A lone lysine, the only basic residue in a site full of aspartates and glutamates, marks the surface addressed here on a CbtA family toxin from Enterobacteriaceae. The binder is an antibody Fv. All structures and outcomes below come from computation, and none has been measured.

Target: MTEEQHHWQTVAGVLLSRHYGLTLNDTDLCEEVCVITMQEAGLRPYEAINDLAEKFDLERIDVNDYQQLSPPISLAHELRVLRELASH

Starting Fv: VH: EVQLVESGGGLVQPGGSLRLSCAASGFTSRRYSMHWVRQAPGKGLEWVASINVYNGATYYADSVKGRFTISADTSKNTAYLQMNSLRAEDTAVYYCARRSLLKSKFYWGQGTLVTVSS VL: DIQMTQSPSSLSASVGDRVTITCRASQSILFYLAWYQQKPGKAPKLLIYSAAILQSGVPSRFSGSRSGTDFTLTISSLQPEDFATYYCQQLDRPPSTFGQGTKVEIK

Structure prediction before any mutation:
């Protein structure tokens, strides 16, 4: 896996943990081929996590959903992770 | 060790009804989907129905809509397929399958035979 | 609904041959594709999931690949126990459709 692919996977892992309480190993995103496929499709990490959340009806752990929906995560959530990772 | 066991197959007349059961054991996840897949004699695999156990969403193949109903009892780790208005073309081995949440693969049962014949 | 077009419908091959089976999805399914082997009277056996991930206990002569919506199962050196019917299945969205199957027969 390239450095860019590994970085993509790391960001996806943080989003998955923070917003859904899951790990990469709970999902197909632990697999190199799945990370590559998402990148080739032009999906950012938050978009890939939203794809999983829709397919598997995942429930957010970090918000109160008052419309009986777990709202999707956004680019803003991802940018926060990127800023946090860059500050090291 | 994980296991799926189908039951309830048998011989039934056209227009009749059967209820298939799929008992699961050895699984620990509460978030999963259950699927029924059938195979007519000498034919390929046909996906029939699924239920997302977490939210109750159900989906059906066009060939069975309105006649078949999938359900689940999570307290018994069991899925059901209620088959009404059976036709000769519904004759098949019916497999249950479980898709563990967050993975894109099925665990399969052994199958149960349904024969619709006069 | 997503159509899975599998080819060929059958093939004849000899032990040691390289065998290639393809499935084409009618629209994007990302990596959500599985390959199965089925022998008469048995449930389907998972070979490959997520397009290219080898299931535990499956011999390394089996491999899967993806190019866009085209998916390939390859058997690098066919063995006597590999004569069976093979199916692809998309798992992206319901209905979770199968390809028509490919029967691999001894030549």
């Amino acid at each position: 896996m390239t450095e860019e692919q590994h970085h993509w996977q790391t960001v996806a892992g943080v989003l998955l943990s923070r917003h859904y309480g899951l790990t990469l190993n709970d999902t197909d995103l632990c697999e190199e081929v799945c990370v590559i496929t998402m990148q080739e499709a032009g999906l950012r990490p938050y978009e890939a996590i939203n794809d999983l959340a829709e397919k598997f009806d995942l429930e957010r752990i970090d918000v109160n959903d008052y419309q009986q929906l777990s709202p999707p995560i956004s680019l803003a959530h991802e940018l926060r992770v990127l800023r946090e990772l860059a500050s090291h | 060790e994980v296991q799926l066991v189908e039951s309830g197959g048998g011989l039934v007349q056209p227009g009749g009804s059967l209820r298939l059961s799929c008992a699961a054991s050895g699984f620990t996840s509460r978030r999963y989907s259950m699927h029924w897949v059938r195979q007519a004699p000498g034919k390929g695999l046909e996906w029939v129905a699924s239920i997302n156990v977490y939210n109750g969403a159900t989906y059906y193949a066009d060939s069975v809509k309105g006649r078949f109903t999938i359900s689940a009892d999570t307290s018994k780790n069991t899925a059901y397929l209620q088959m009404n208005s059976l036709r000769a073309e519904d004759t098949a081995v019916y497999y249950c399958a479980r898709r563990s949440l967050l993975k894109s693969k099925f665990y399969w049962g052994q199958g149960t035979l349904v024969t619709v014949s006069s | 609904d997503i159509q899975m077009t599998q080819s060929p419908s059958s093939l004849s091959a000899s032990v040691g041959d390289r065998v290639t089976i393809t499935c084409r999805a009618s629209q994007s399914i990302l990596f959500y594709l599985a390959w199965y082997q089925q022998k008469p009277g048995k449930a389907p056996k998972l070979l490959i999931y997520s397009a290219a991930i080898l299931q535990s206990g499956v011999p390394s002569r089996f491999s899967g690949s993806r190019s866009g919506t085209d998916f390939t199962l390859t058997i690098s050196s066919l063995q006597p126990e590999d004569f069976a019917t093979y199916y692809c299945q998309q798992l992206d969205r319901p209905p979770s459709t199968f390809g028509q199957g490919t029967k691999v027969e001894i030549k």

Binder residues carry H: or L: for the heavy or light chain, and target residues have no prefix. Numbering is sequential along each chain. Each design is compared with the reference, the best design so far, which is initially the starting Fv.

## Design 1

What does H:M34→D/L:S50→A, in CDR-H1 and CDR-L2, do to the starting Fv? The result is expected to be a stronger binder and becomes the reference. Position H:34 makes no steady target contact with either side chain. L:S50 hydrogen bonds to D28, whereas alanine only grazes D28, V33 and C34. Elsewhere, the framework residue L:R66 gains a hydrogen bond to T37. This pair alone cannot show which change helps.

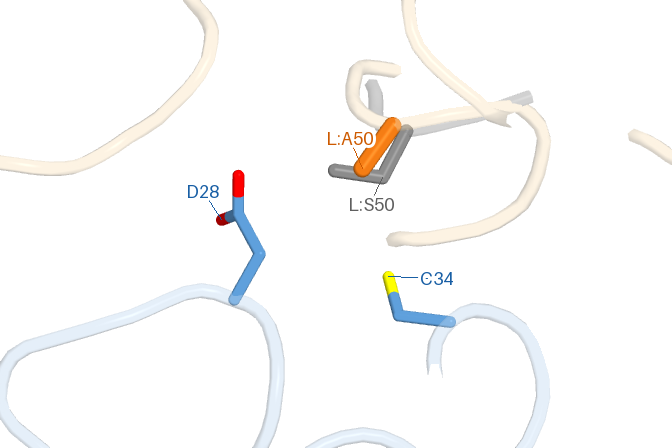
L:S50→A beside D28 and C34, with the old side chain gray, the new one orange and target residues blue. Each close-up shows one of several predicted models, with close polar atoms joined by dashes; only those that persist from model to model count as bonds in the text.

## Design 2

How does L:D92→Q in CDR-L3 fare? A weaker binder is expected. The aspartate forms a salt bridge with K55, the site's lone lysine, but also lies near the like-charged D51. Glutamine removes that repulsion and keeps only a hydrogen bond to K55. The charge pair seems worth more than the repulsion costs.

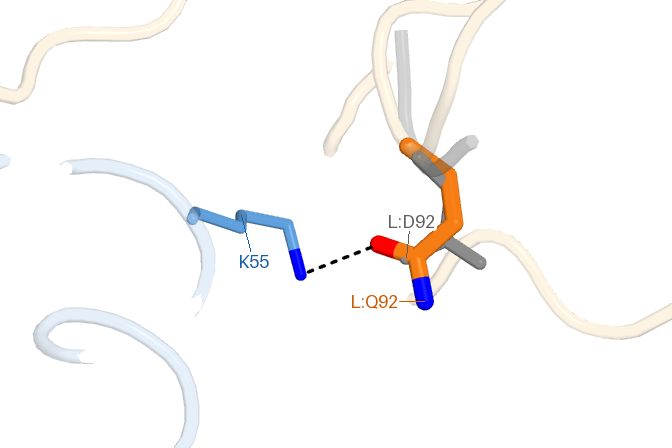
L:D92→Q next to K55.

## Design 3

What follows from L:L30→A in CDR-L1? This design is expected to bind more weakly. Leucine rests against T37, M38 and L43, a largely nonpolar patch with which alanine keeps no steady contact. Hydrogen bonds to D57, D51 and T37 also disappear elsewhere, so the leucine may help seat the whole Fv.

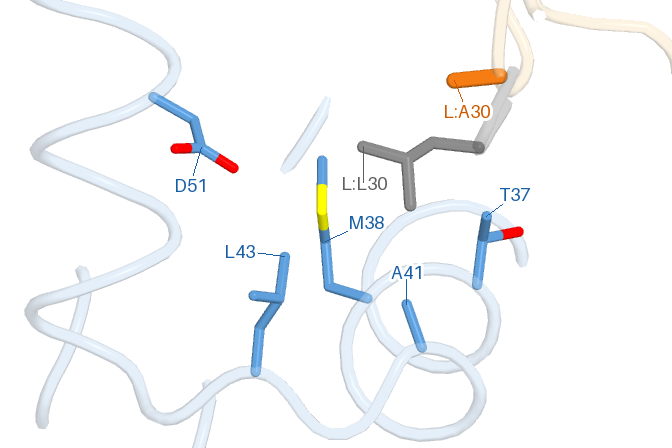
L:L30→A with T37, M38, A41, L43 and D51.

## Design 4

What comes of H:S104→N/L:Y32→W, in CDR-H3 and CDR-L1? Together they are expected to give a weaker binder. H:S104 hydrogen bonds to D28 through both backbone and side chain, and asparagine retains only the backbone bond. Tryptophan at L:32 lies against L52, K55 and F56 but lacks the tyrosine's hydrogen bond to D51. The added packing apparently fails to compensate, though either change could be responsible.

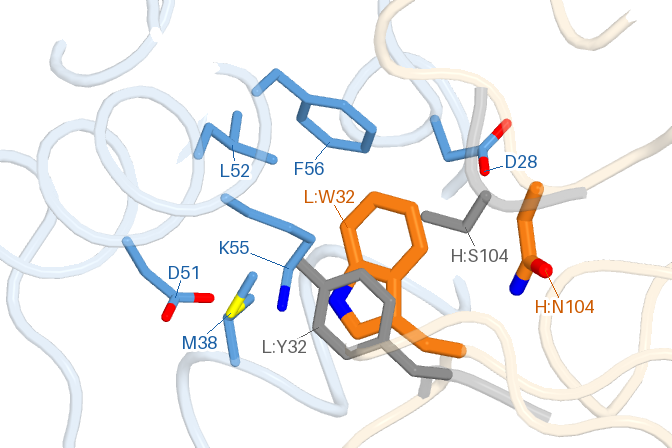
L:Y32→W/H:S104→N among D28, D51, L52, K55 and F56.

## Design 5

Where does H:Y54→F/L:F31→I, in CDR-H2 and CDR-L1, leave the design? It is expected to be a much weaker binder. H:Y54 packs against D57 and E59 and hydrogen bonds to E59, while phenylalanine, lacking the hydroxyl, just brushes E59. The ring of L:F31 spans D28, C34, T37 and M38, but the smaller isoleucine reaches only C34 and T37. Both chains lose contact, and their shares of the cost cannot be separated.

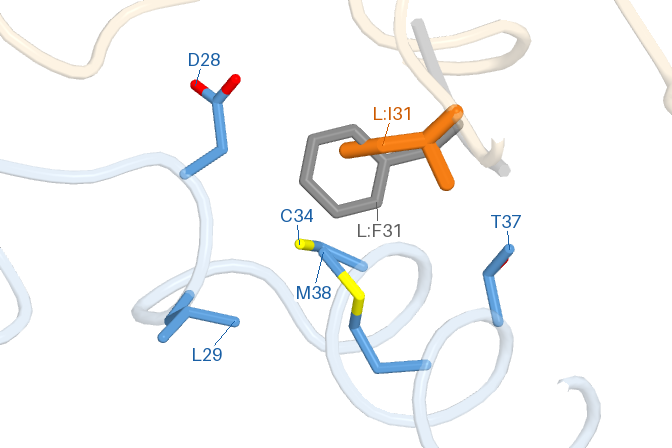
L:F31→I against D28, L29, C34, T37 and M38.

## Design 6

What is the effect of H:R31→S/L:Y32→F, in CDR-H1 and CDR-L1? Expected binding is about the same, and the reference stays. Serine gives up the arginine's packing against D57 and E59 and its salt bridge to E59. Phenylalanine loses the hydrogen bond to D51 but stays against K55 and adds F56. The lost polar contacts may be dispensable, or the new packing may offset them.

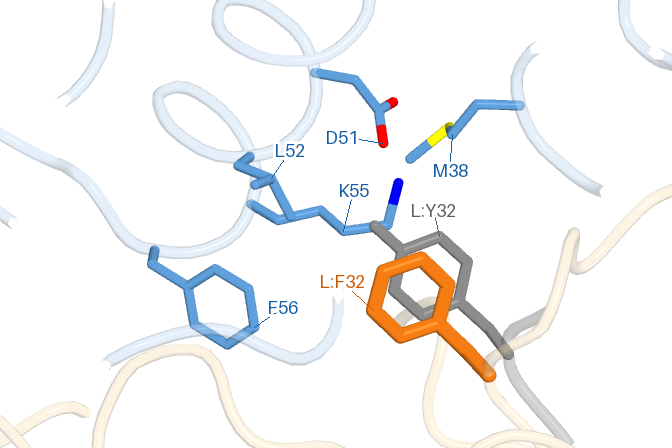
L:Y32→F with M38, D51, L52, K55 and F56.

## Design 7

How does H:L102→E in CDR-H3 compare? It is expected to make a weaker binder. Leucine nestles against L22, D26, F56 and L58, while glutamate only skims these and their neighbors. A carboxylate is probably unwelcome between nonpolar side chains and the acidic D26 and D28.

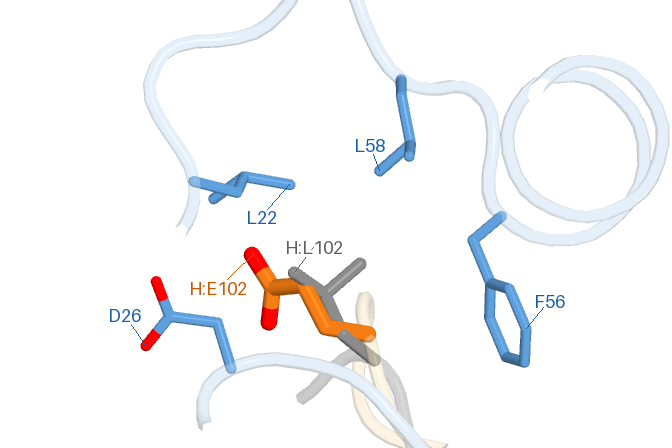
H:L102→E near L22, D26, F56 and L58.

## Design 8

What happens with H:K103→Y, next along CDR-H3? Weaker binding is expected. The lysine lies along T27 and hydrogen bonds to the backbone of N25 and T27. Tyrosine replaces these contacts with a bond from its own backbone to D28, and H:L102 slips off F56. A flexible chain ending in an amine likely reaches the target's carbonyls better than a rigid ring does.

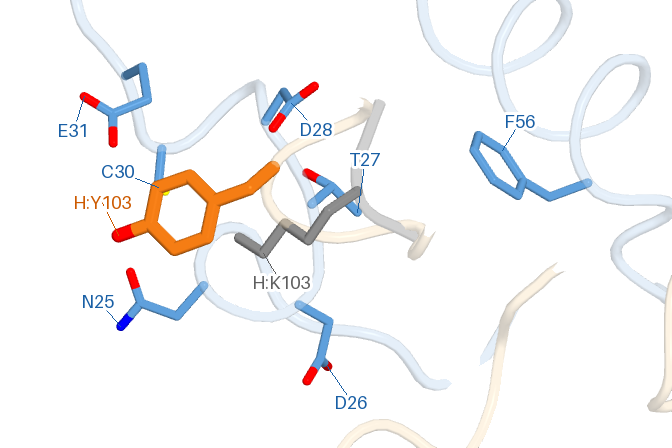
H:K103→Y with N25, D26, T27 and D28.

## Design 9

What does L:I53→V in CDR-L2 bring? The design is expected to be a stronger binder and takes over as the reference. Both side chains pack against E31, and valine is simply one carbon smaller. The contacts do not explain the gain.

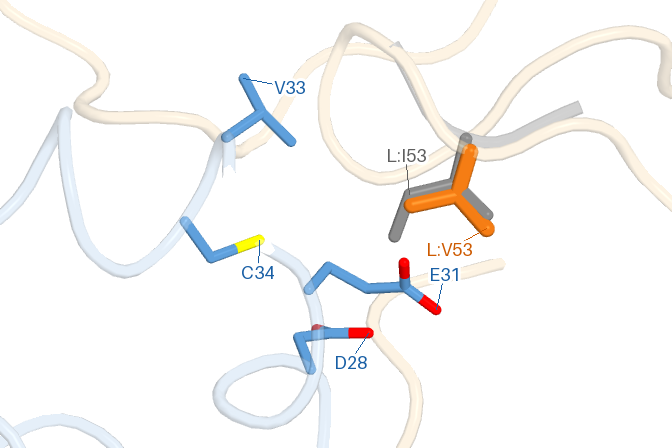
L:I53→V beside D28, E31, V33 and C34.

## Design 10

What if L:A50→S restores the starting residue there? The expected result is a weaker binder. Serine regains its hydrogen bond to D28, but H:R31 loses its packing against D57 and H:R99 its bond to the K55 backbone. Made alone, this change shows that alanine is preferred and supports its role in design 1. Perhaps a methyl group suits the edge of V33 and C34, where a hydroxyl must shed water to make its bond.

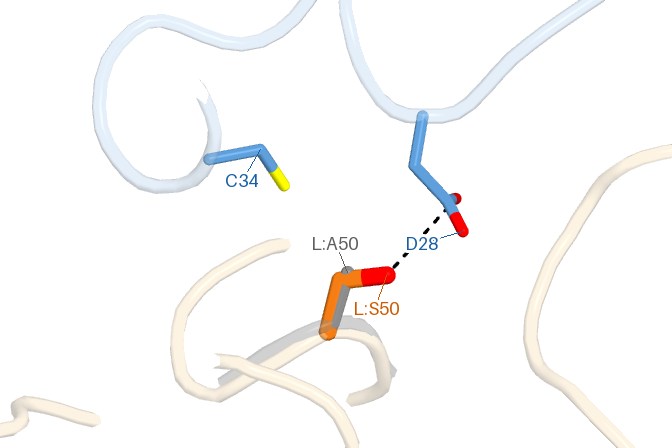
L:A50→S between D28 and C34.

## Design 11

How does H:Y54→F/L:Y32→I turn out? A far weaker binder is expected. Phenylalanine at H:54 loses the contacts with D57 and E59, and H:R31 loosens its hold on the same residues. Isoleucine at L:32 drops the bond to D51 and hardly reaches K55. Both large setbacks so far include H:Y54→F, which casts suspicion on it, but each has a second change that also removes an aromatic ring.

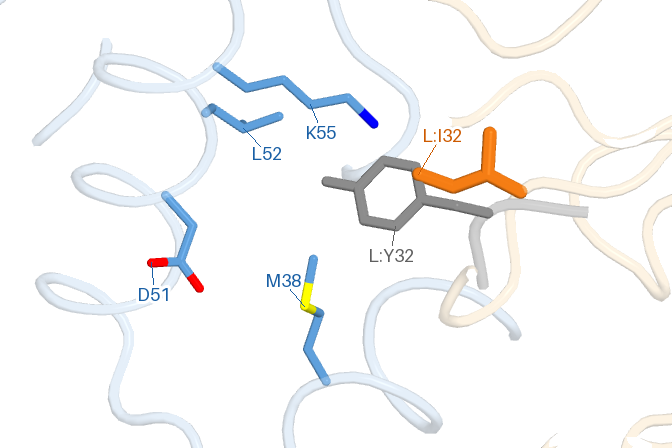
L:Y32→I with M38, D51, L52 and K55.

## Design 12

What results from H:N52→R/H:L101→P, in CDR-H2 and CDR-H3? This pair is expected to yield a stronger binder, which becomes the reference. Asparagine offers a hydrogen bond to D57, whereas the longer, positive arginine forms salt bridges with E54 and D57 and bonds to the E54 backbone. Proline, like leucine, only grazes F56. The gain comes even though H:Y54 loses its bond to E59 and H:L102 leaves T27 and F56. Arginine is the plausible source, but proline could contribute by stiffening the loop.

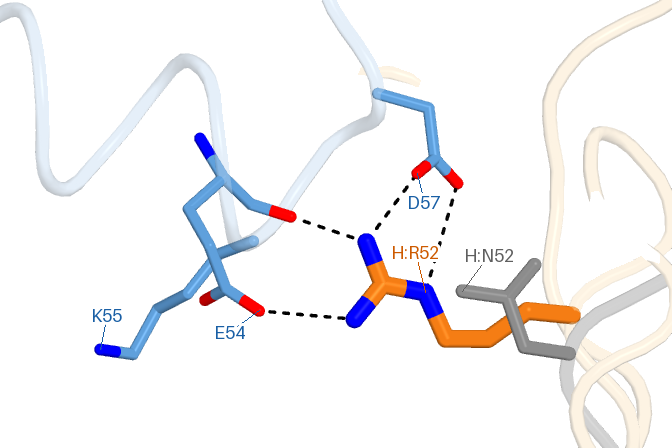
H:N52→R with E54, K55 and D57.

## Design 13

What does H:R31→Y/H:L102→G do? The design is expected to bind less strongly. Tyrosine keeps the packing against E59 but loses the arginine's salt bridge there and its contacts with D57. Glycine makes a main-chain hydrogen bond with D28 but has no side chain to cover L22 and D26. Since design 6 tolerates losing H:R31, glycine is the likelier cause, though it is not tested alone.

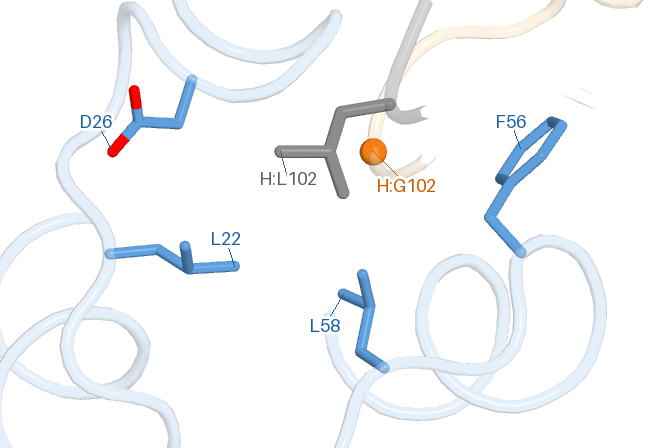
H:L102→G near L22, D26, F56 and L58.

## Design 14

And how does H:L102→K perform? It is expected to bind about as well as the reference, which is kept. Lysine packs against L22 and D26 just as leucine does, presumably through its hydrocarbon stem. Taken with the glutamate and glycine results, this suggests the position needs aliphatic bulk and accepts a positive charge but not a negative one.

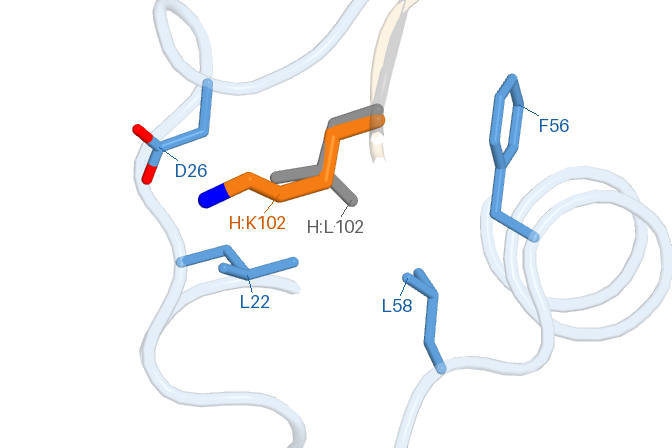
H:L102→K with L22, D26, F56 and L58.

## Design 15

What is the outcome of H:R30→G in CDR-H1? Little change in binding is expected, so the reference stands. The arginine's salt bridge to E59 disappears, and glycine makes no steady contact. H:R31 also pairs with E59, which may make this bridge redundant.

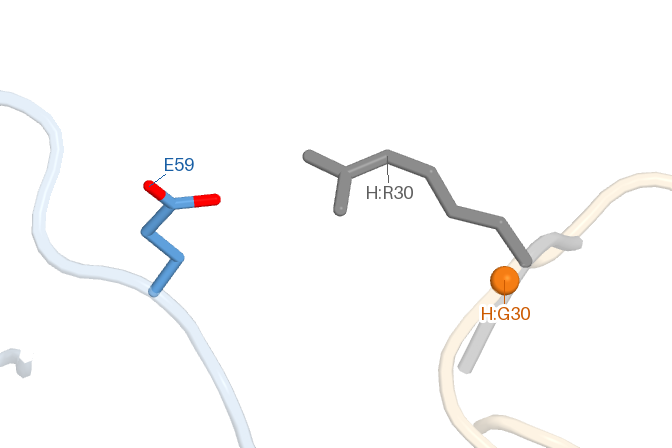
H:R30→G beside E59.

## Design 16

What about H:R30→H/H:R52→D? This design is expected to be a weaker binder. Neither new residue holds a steady target contact, so the salt bridges to E59, E54 and D57 from these positions vanish. H:R99 also loses its bond to the K55 backbone. As H:R30 is expendable in design 15, the likelier cause is the aspartate, which brings negative charge to an acidic stretch.

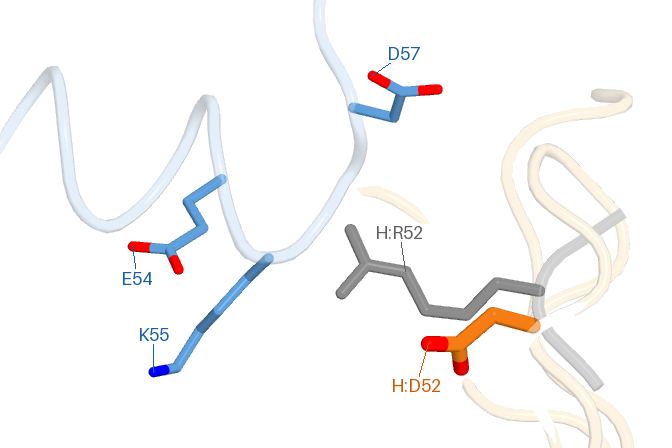
H:R52→D with E54, K55 and D57.

## What this target wants

Design 12 is the best overall and is expected to be a much stronger binder than the starting Fv, with a confidently predicted interface. It carries H:M34→D/H:N52→R/H:L101→P/L:S50→A/L:I53→V.

Final Fv: VH: EVQLVESGGGLVQPGGSLRLSCAASGFTSRRYSDHWVRQAPGKGLEWVASIRVYNGATYYADSVKGRFTISADTSKNTAYLQMNSLRAEDTAVYYCARRSPLKSKFYWGQGTLVTVSS VL: DIQMTQSPSSLSASVGDRVTITCRASQSILFYLAWYQQKPGKAPKLLIYAAAVLQSGVPSRFSGSRSGTDFTLTISSLQPEDFATYYCQQLDRPPSTFGQGTKVEIK

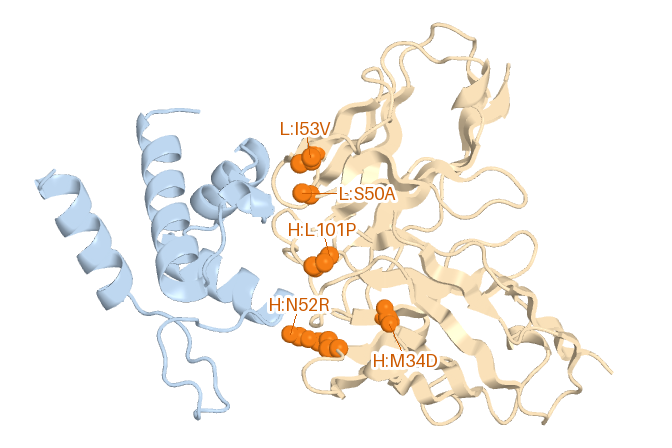
The whole final complex, with the target pale blue, the binder pale orange and side chains that differ from the start as orange spheres.

On the heavy chain, the predictions favor positive and hydrogen-bonding side chains: arginine at H:52 facing E54 and D57, and lysine at H:103 against the backbone of N25 and T27. H:102 needs a sizeable aliphatic portion, from leucine or lysine, over L22 and D26. H:Y54 against D57 and H:S104 at D28 appear worth keeping, although both are changed only in pairs. Either arginine near E59 seems easier to spare.

On the light chain, they favor leucine at L:30 and probably phenylalanine at L:31 to cover the helix face around T37 and M38. Tyrosine or phenylalanine suits L:32 beside K55, and aspartate at L:92 pairs with that lysine. Small nonpolar residues do best in CDR-L2, with alanine at L:50 and valine at L:53.

The predictions argue against acids at H:102 and probably H:52, against trimming the side chains that cover nonpolar patches, and against assuming that an extra hydrogen bond, such as the one from L:S50, improves a design.